A nanobody against the sulfur reduction protein DsrE, one mutation at a time

The target is the bacterial sulfur reduction protein DsrE, possibly a single domain of it: MSGRMGRQTHFTVGWIIADIESALSRRESSVSPADETLHIDVPVELEEVKVVFSVASLTFEGDMPAVLFHLGIVAADATAWQASSHVVAVFHTNAGHVTLDDQAYNANRHVSTGNPYKPVLADLIAKGVHVELCGATARANGWRNADLIPGTRINRNAMARLTQLVQQGYVKISEA
The binder is a nanobody, a single antibody domain, which began as: EVQLVESGGGLVQAGGSLRLSCVASGITISNKMMAWYRQPPGNERDWVATIWGFWTLYADSVKGRFTVSRDNAKNTLYLQMNSLEPEDTATYYCWDHGDQIWGQGTLVTVSS

This is the structural model for those sequences.
């Protein structure tokens, strides 16, 4: 019975890239004739992925916060390249609620679903993404470490953390 | 105008399988964040599975046994439930996150 899930999950990193490209092609399938194919004119391959996302608010692509999709792409590319990977997502300002565990999320958003982003964040954390909440945002909202999704860390504050990481050579990506 | 209608629930013996369907109308589900929740008798509604972009994600209690999928041509969300256990007994609900809409629910009873 070994390999039941593993065989379905033996997909190489190339399959992850192909799945993303397939999803993009489906979004454009009604636009062009079937004999037109996507090719990449500006290929990129990195030996090191060292990036910090500053997430001040959520912008959406449909129902999906764009930052969560972008973090997924970055993690998948790092795996495909077999790159050394240092990916940090710093949630602050109006995006802090994304890091809340179910009970705190429900209280903050006045819902009963739990945090709908929790499964995605848990998956990103399992893939090595460091998810952080700004300490100033946490303090302003009365949130404590126990209120966050397991594996999420609270930093001193987003501005200090972003400064520290950029000075350490991280590329900063701002998500609205 | 936006409706989610679940079906496929019923009585099944432990170890059995069921496939739930959630047919959507008034929206197109192909690019939406869709989820399954369940409410066991006398308990709160719990998250089961989510399908969103290239993610399919599951609660720990159902990993390896349940599979969420969708058929865009039929505008239908599915939950395939295998190796059912008595603790899987619940009313199962389809959820559209973007519109904040629940379906009516379909009852699954797993007997020992």
């Amino acid at each position: 019975m070994s390999g039941r899930m593993g065989r379905q999950t033996h997909f190489t990193v190339g399959w992850i890239i192909a799945d993303i490209e397939s999803a993009l092609s489906r979004r454009e399938s009604s636009v062009s004739p079937a004999d037109e194919t996507l090719h990449i004119d500006v290929p990129v391959e990195l030996e090191e992925v060292k990036v910090v996302f500053s997430v001040a608010s959520l912008t959406f692509e449909g129902d999906m916060p764009a930052v969560l999709f972008h973090l997924g792409i970055v993690a998948a590319d790092a795996t495909a390249w077999q790159a050394s990977s240092h990916v940090v997502a710093v949630f602050h300002t109006n995006a802090g609620h994304v890091t809340l565990d179910d009970q705190a999320y429900n209280a903050n958003r006045h819902v009963s679903t739990g945090n709908p982003y929790k499964p995605v964040l848990a998956d990103l954390i399992a893939k090595g993404v460091h998810v952080e909440l700004c300490g100033a945002t946490a303090r302003a909202n009365g949130w404590r470490n126990a209120d966050l999704i397991p594996g999420t860390r609270i930093n001193r504050n987003a501005m200090a953390r972003l400064t520290q990481l950029v000075q350490q050579g991280y590329v900063k990506i701002s998500e609205a | 105008e936006v409706q989610l209608v679940e079906s496929g629930g019923g009585l099944v013996q432990a170890g059995g399988s069921l496939r739930l369907s959630c047919v959507a109308s008034g929206i197109t589900i192909s690019n939406k964040m869709m989820a399954w929740y369940r409410q066991p008798p006398g308990n709160e509604r719990d998250w089961v599975a989510t399908i969103w972009g290239f993610w399919t994600l599951y609660a720990d209690s159902v990993k390896g046994r349940f599979t969420v999928s969708r058929d865009n041509a039929k505008n239908t969300l599915y939950l395939q439930m295998n190796s059912l256990e008595p603790e899987d007994t619940a009313t199962y609900y389809c959820w559209d996150h973007g519109d904040q809409i629940w379906g009516q629910g379909t009852l699954v009873t797993v007997s020992s």

Residues are numbered sequentially along each chain as shown, not by an antibody scheme. The structures and the binding outcomes alike were computed by a model, and nothing here was measured at the bench.

The nanobody sat on a largely greasy patch of the target. Two helical stretches supplied Leu68, Phe69 and Gly72, and Tyr117, Pro119, Val120 and Asp123; nearby loops added Asp63, Met64, Pro65, Thr113 and Pro116. The second binding loop (CDR2) covered most of this patch with Trp52, Phe54, Trp55 and Leu57. From CDR1, Lys32 paired its positive charge with the target's Asp63, and Met33 lay close by. In CDR3, Trp95 rested on Thr113 and His97 met Pro116 and Tyr117, while Asp96 placed a second negative charge near Asp63. Framework residues Tyr37, Trp47 and Trp102 completed the contact.

Trial 1 combined K32Y in CDR1 with L57F in CDR2. Lys32 formed a salt bridge with the target's Asp63, and Leu57 lay against Pro119, Val120 and Asp123. The double mutant was predicted to bind far worse, so the starting design remained the best design so far. The model gave no reliable placement for either new side chain. Losing the positive charge opposite Asp63 may have contributed, but the two mutations cannot be separated.

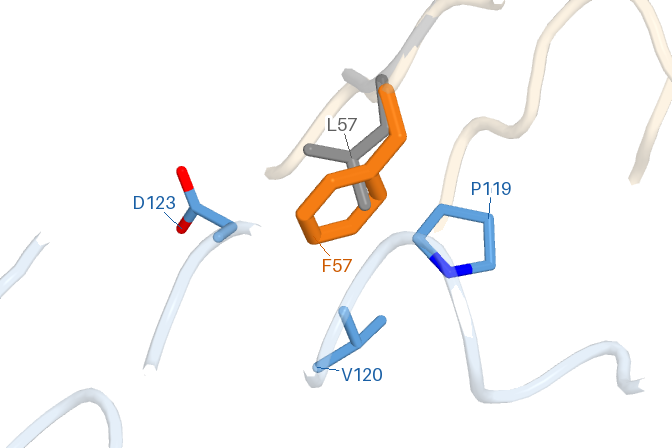
Close-up of L57F, laid onto the earlier design's pose, near the target's Pro119, Val120 and Asp123, with the old side chain in gray, the new one in orange and the target's residues in blue. In every panel, a dashed line is a polar contact in that particular model; the text goes by what most predictions agree on, which may be fewer bonds.

Trial 2 made L57M alone, exchanging one greasy side chain for another of similar size at the contact with Pro119, Val120 and Asp123. The variant was predicted to bind far worse and was set aside. Its pose was again too uncertain to read contacts from, so the structure offers no explanation. The result does suggest that greasiness alone was not enough at this position.

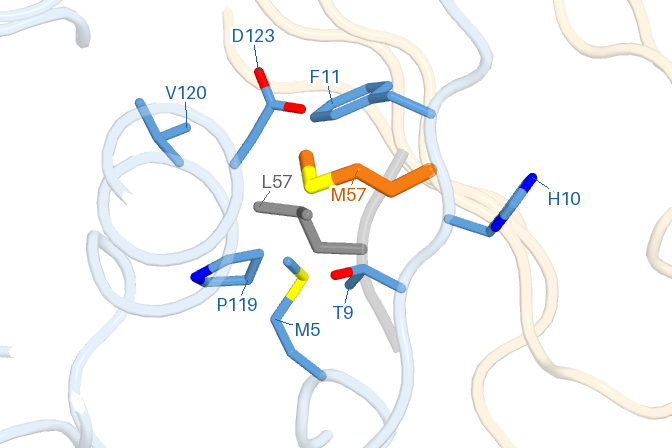
Close-up of L57M with the target's Met5, Thr9, His10, Phe11, Pro119, Val120 and Asp123.

Trial 3 tested F54Y, which adds a hydroxyl group to the ring. Phe54 had rested on the target's Phe69 and Gly72. The mutant was predicted to bind worse, and the starting design was kept. In the shifted pose, Tyr54 left both residues, keeping only a hydrogen bond from its backbone to Arg7, and Trp55 lost its hydrogen bond to Asp123. A likely reason is that the polar hydroxyl suited this greasy spot poorly.

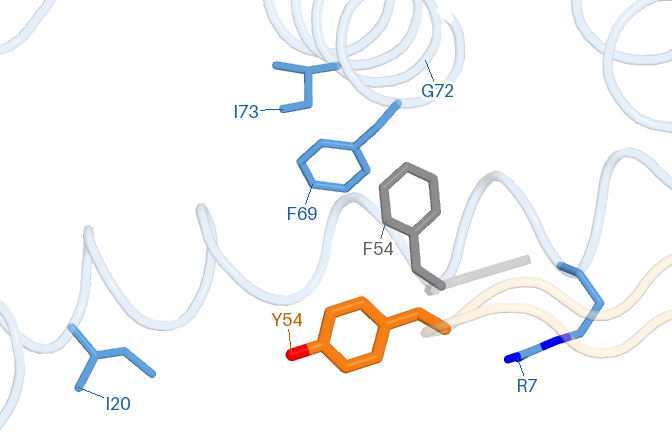
Close-up of F54Y with the target's Arg7, Ile20, Phe69, Gly72 and Ile73.

Trial 4 paired M33Y in CDR1 with T56E in CDR2. Met33 made a backbone hydrogen bond to Asp63 and packed against Asp63 and Pro116, whereas Thr56 had no lasting contact with the target. The pair was predicted to bind better and became the best design so far. Tyr33 kept the backbone bond, packed on Met64 and Pro116, and used its side chain to hydrogen-bond to the backbone of Pro116, something methionine could not be expected to do. Glu56 still touched nothing steadily. That makes Tyr33 the likelier source of the gain, but this trial did not isolate it.

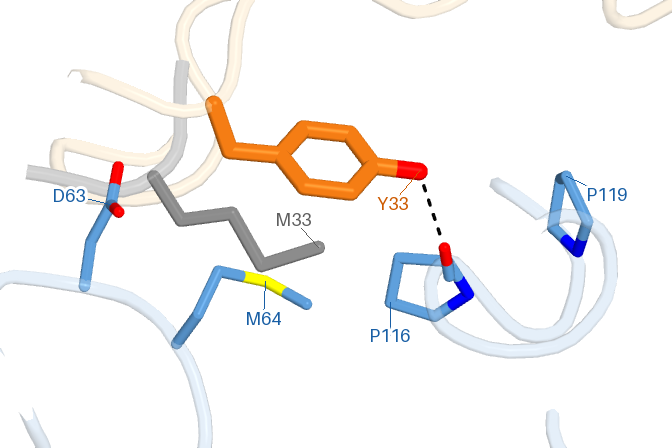
Close-up of M33Y with the target's Asp63, Met64, Pro116 and Pro119.

Trial 5 introduced H97V in CDR3, where His97 packed against the target's Pro116 and Tyr117. This variant was predicted to bind worse, leaving the trial 4 design in place. Val97 still met Pro116 but no longer reached Tyr117. Valine is smaller and lacks an aromatic ring, which probably cost more than was returned by new contacts elsewhere, such as Trp95 against Pro116.

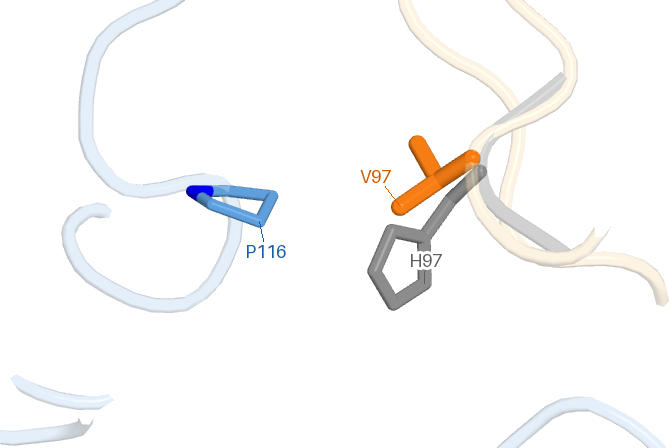
Close-up of H97V, with the old binder laid onto the new pose, beside the target's Pro116.

Trial 6 made K32R, swapping one positively charged side chain for another at the salt bridge with Asp63. The mutant was predicted to bind better, and it was carried forward as the best design so far. Arg32 packed against Asp63, although the model no longer registered a formal salt bridge, and Trp95 gained contact with Pro116. The contacts do not fully account for the improvement; retaining a positive charge beside Asp63 is at least consistent with it.

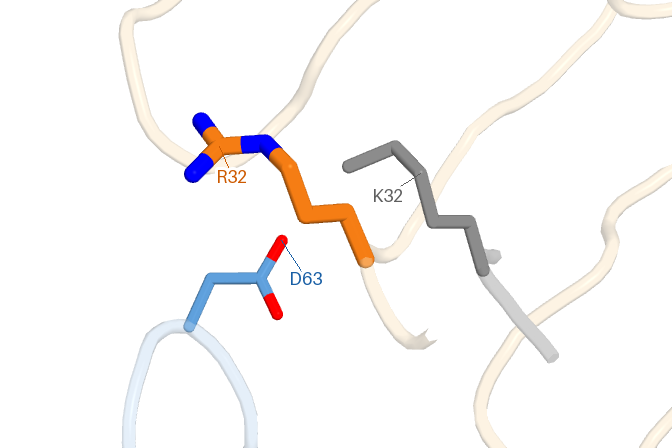
Close-up of K32R with the target's Asp63.

Trial 7 returned to the same position with R32H, at the contact with Asp63. It was predicted to bind worse, and Arg32 stayed. His32 still packed on Asp63, and the backbone of the binder's Gly98 gained a hydrogen bond to that residue. Since histidine is mostly uncharged at neutral pH, a weaker attraction to the negative Asp63 is a reasonable explanation.

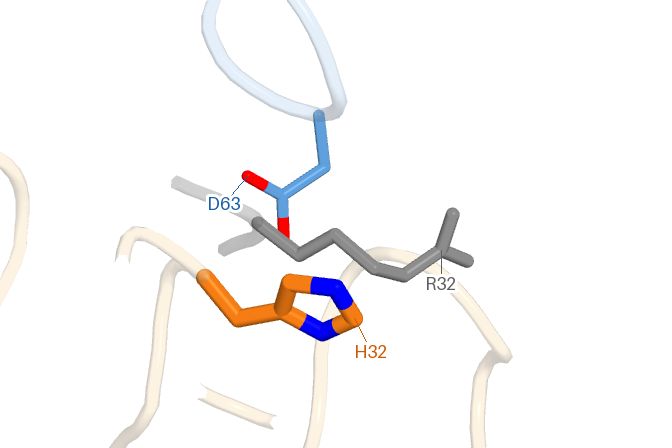
Close-up of R32H with the target's Asp63.

Trial 8 placed a larger, aromatic side chain in CDR2 with L57Y. Leu57 was still packed on Pro119, Val120 and Asp123. The variant was predicted to bind far worse and was not kept. Tyr57 touched the same three residues, but the pose moved, and both Trp52 and Trp55 lost contact with Val120. The bulkier side chain may have disturbed its neighbors, even though its own list of contacts was unchanged.

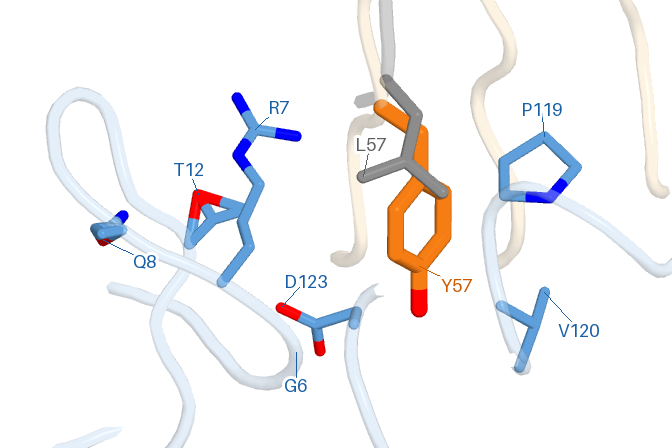
Close-up of L57Y with the target's Gly6, Arg7, Gln8, Thr12, Pro119, Val120 and Asp123.

Trial 9 tried L57M again, now alongside Tyr33, Glu56 and Arg32. The leucine's contacts were the same three target residues. Again the mutant was predicted to bind far worse, and the trial 6 design remained the best design so far. This time the pose could be read: Met57 held Pro119 and Val120 but gave up Asp123. That single lost contact seems a small change for so large a drop, so the cause remains partly unexplained.

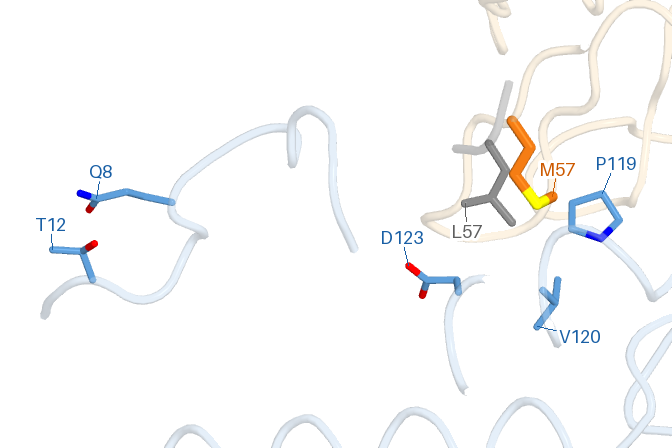
Close-up of L57M with the target's Gln8, Thr12, Pro119, Val120 and Asp123.

Trial 10 joined W55F and Y58R, both in CDR2. Trp55 packed on Thr12, Phe69, Gly72, Val120 and Asp123 and also hydrogen-bonded to Asp123; Tyr58 only grazed Gln8. Together the mutations were predicted to bind far worse, and neither was retained. No trustworthy pose emerged. Phenylalanine cannot replace tryptophan's side-chain hydrogen bond, a plausible part of the loss, but Y58R may have contributed too.

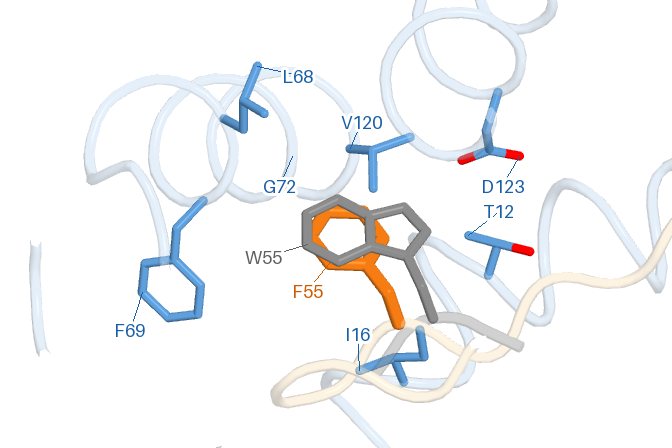
Close-up of W55F with the target's Thr12, Ile16, Leu68, Phe69, Gly72, Val120 and Asp123.

Trial 11 examined Y33L. Tyr33 made a backbone hydrogen bond to Asp63, while its side chain packed on Pro116 and hydrogen-bonded to that residue's backbone. The mutant was predicted to bind far worse, so Tyr33 was kept. Leu33 preserved only the backbone bond to Asp63, and Tyr37 lost its packing on Thr113 as the pose shifted. Leucine has neither an aromatic ring nor a polar group with which to replace tyrosine's side-chain contacts, which probably explains much of the loss.

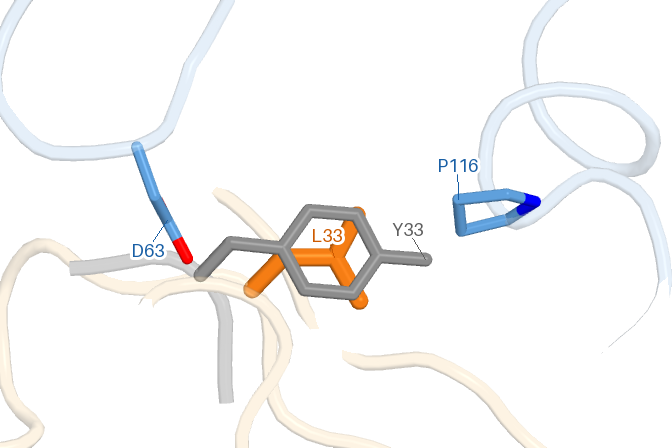
Close-up of Y33L with the target's Asp63 and Pro116.

Trial 12 made W52F in CDR2. Trp52 spanned Met64, Pro65, Leu68, Tyr117 and Val120. With phenylalanine there, the nanobody was predicted to bind far worse, and the mutation was dropped. Phe52 kept Met64, Leu68 and Val120 but lost Pro65 and Tyr117. The smaller ring system probably covered too little of this broad greasy surface.

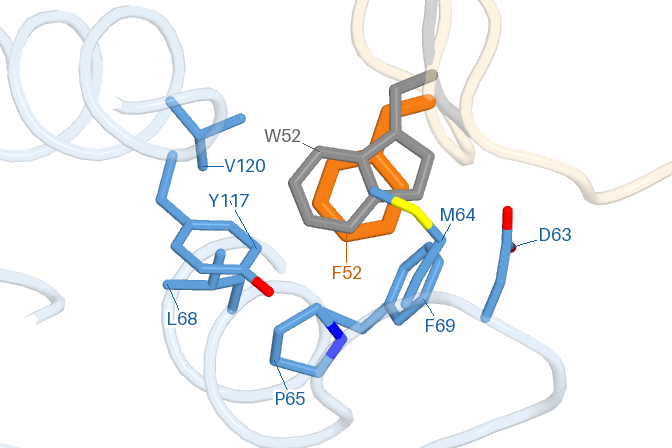
Close-up of W52F with the target's Asp63, Met64, Pro65, Leu68, Phe69, Tyr117 and Val120.

Trial 13 tested F54K, putting a charged side chain where Phe54 packed on Ile16 and Phe69. The variant was predicted to bind worse, and Phe54 stayed in place. Lys54 had no steady contact with the target, and Trp55 also came away from Phe69. A positive charge is likely to be a poor partner for these greasy residues.

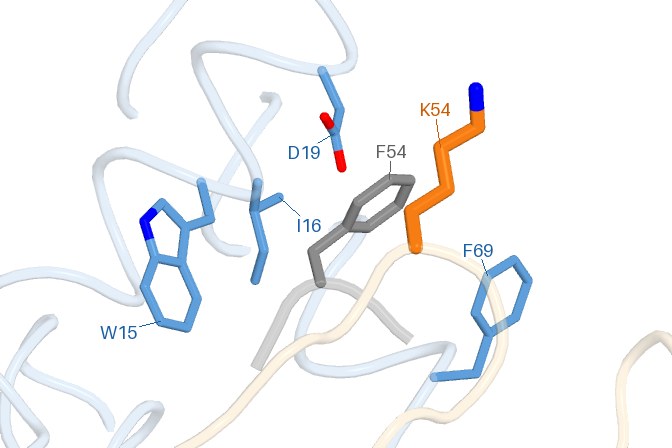
Close-up of F54K with the target's Trp15, Ile16, Asp19 and Phe69.

Trial 14 made E56N, replacing a negative side chain that only brushed Thr12 with a neutral one. The mutant was predicted to bind about equally well, so Glu56 was retained. Asn56 made no lasting contact. The near-tie fits a side chain that took little part in the interface.

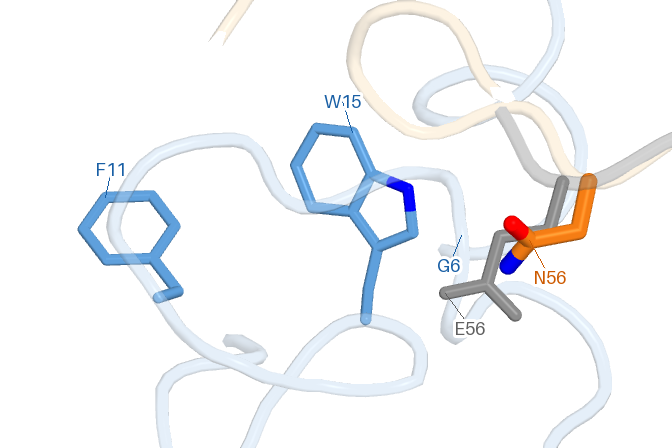
Close-up of E56N with the target's Gly6, Phe11 and Trp15.

Trial 15 introduced G53R in CDR2, where Gly53 had only a slight contact with Met64. The variant was predicted to bind better and became the best design so far. Arg53 formed a salt bridge with the target's Glu61 and packed on Phe69. Trp52 also gained Phe69, though it lost Pro65, and Tyr33 gained Met64. The new pairing of opposite charges is the most likely reason for the improvement.

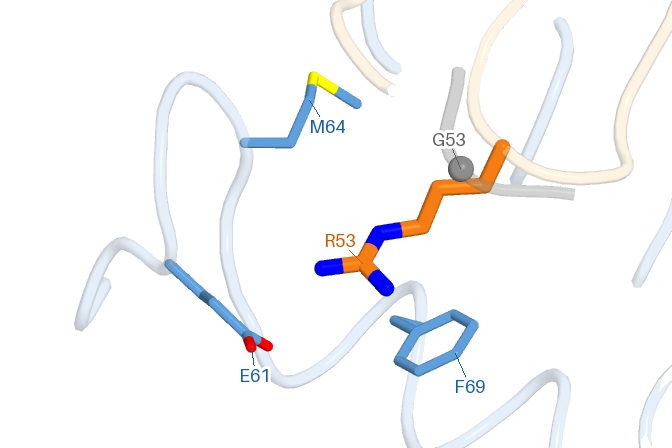
Close-up of G53R with the target's Glu61, Met64 and Phe69.

The design from trial 15 was the best overall, carrying K32R, M33Y, G53R and T56E, and it was predicted to bind far better than the starting nanobody: EVQLVESGGGLVQAGGSLRLSCVASGITISNRYMAWYRQPPGNERDWVATIWRFWELYADSVKGRFTVSRDNAKNTLYLQMNSLEPEDTATYYCWDHGDQIWGQGTLVTVSS

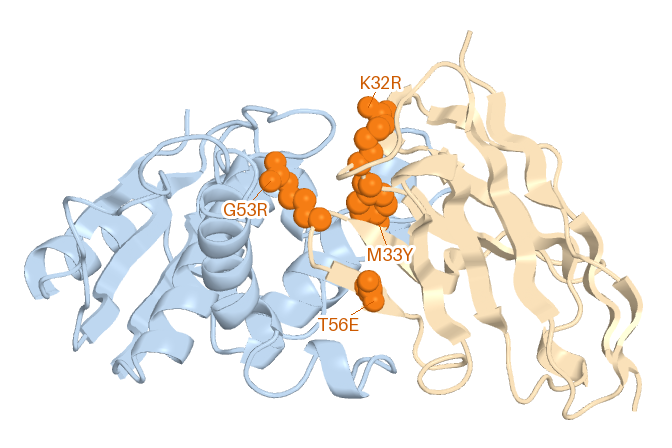
The whole final complex, with the target in pale blue, the binder in pale orange and the side chains that differ from the start shown as orange spheres.

For this target, the predictions favor a broad greasy core in CDR2 with charged and polar contacts around it. Position 52 favors tryptophan over the smaller phenylalanine, and position 54 favors phenylalanine over tyrosine or lysine. Position 57 favors leucine: methionine and tyrosine each failed alone, while phenylalanine was tested only alongside K32Y. Tryptophan at 55 looks valuable for its packing and its bond to Asp123, but its one replacement came with Y58R.

Around that core, position 32 favors a positive charge facing Asp63, with arginine ahead of both lysine and histidine. At position 53, arginine is favored over glycine, probably because it can reach Glu61. Position 33 favors tyrosine clearly over leucine; its advantage over methionine is less certain, because M33Y arrived with T56E. Histidine is favored over valine at 97, while position 56 accepts glutamate or asparagine about equally. What the predictions advise against is trimming Trp52, putting polar or charged groups at 54, and assuming that any greasy side chain can stand in for Leu57.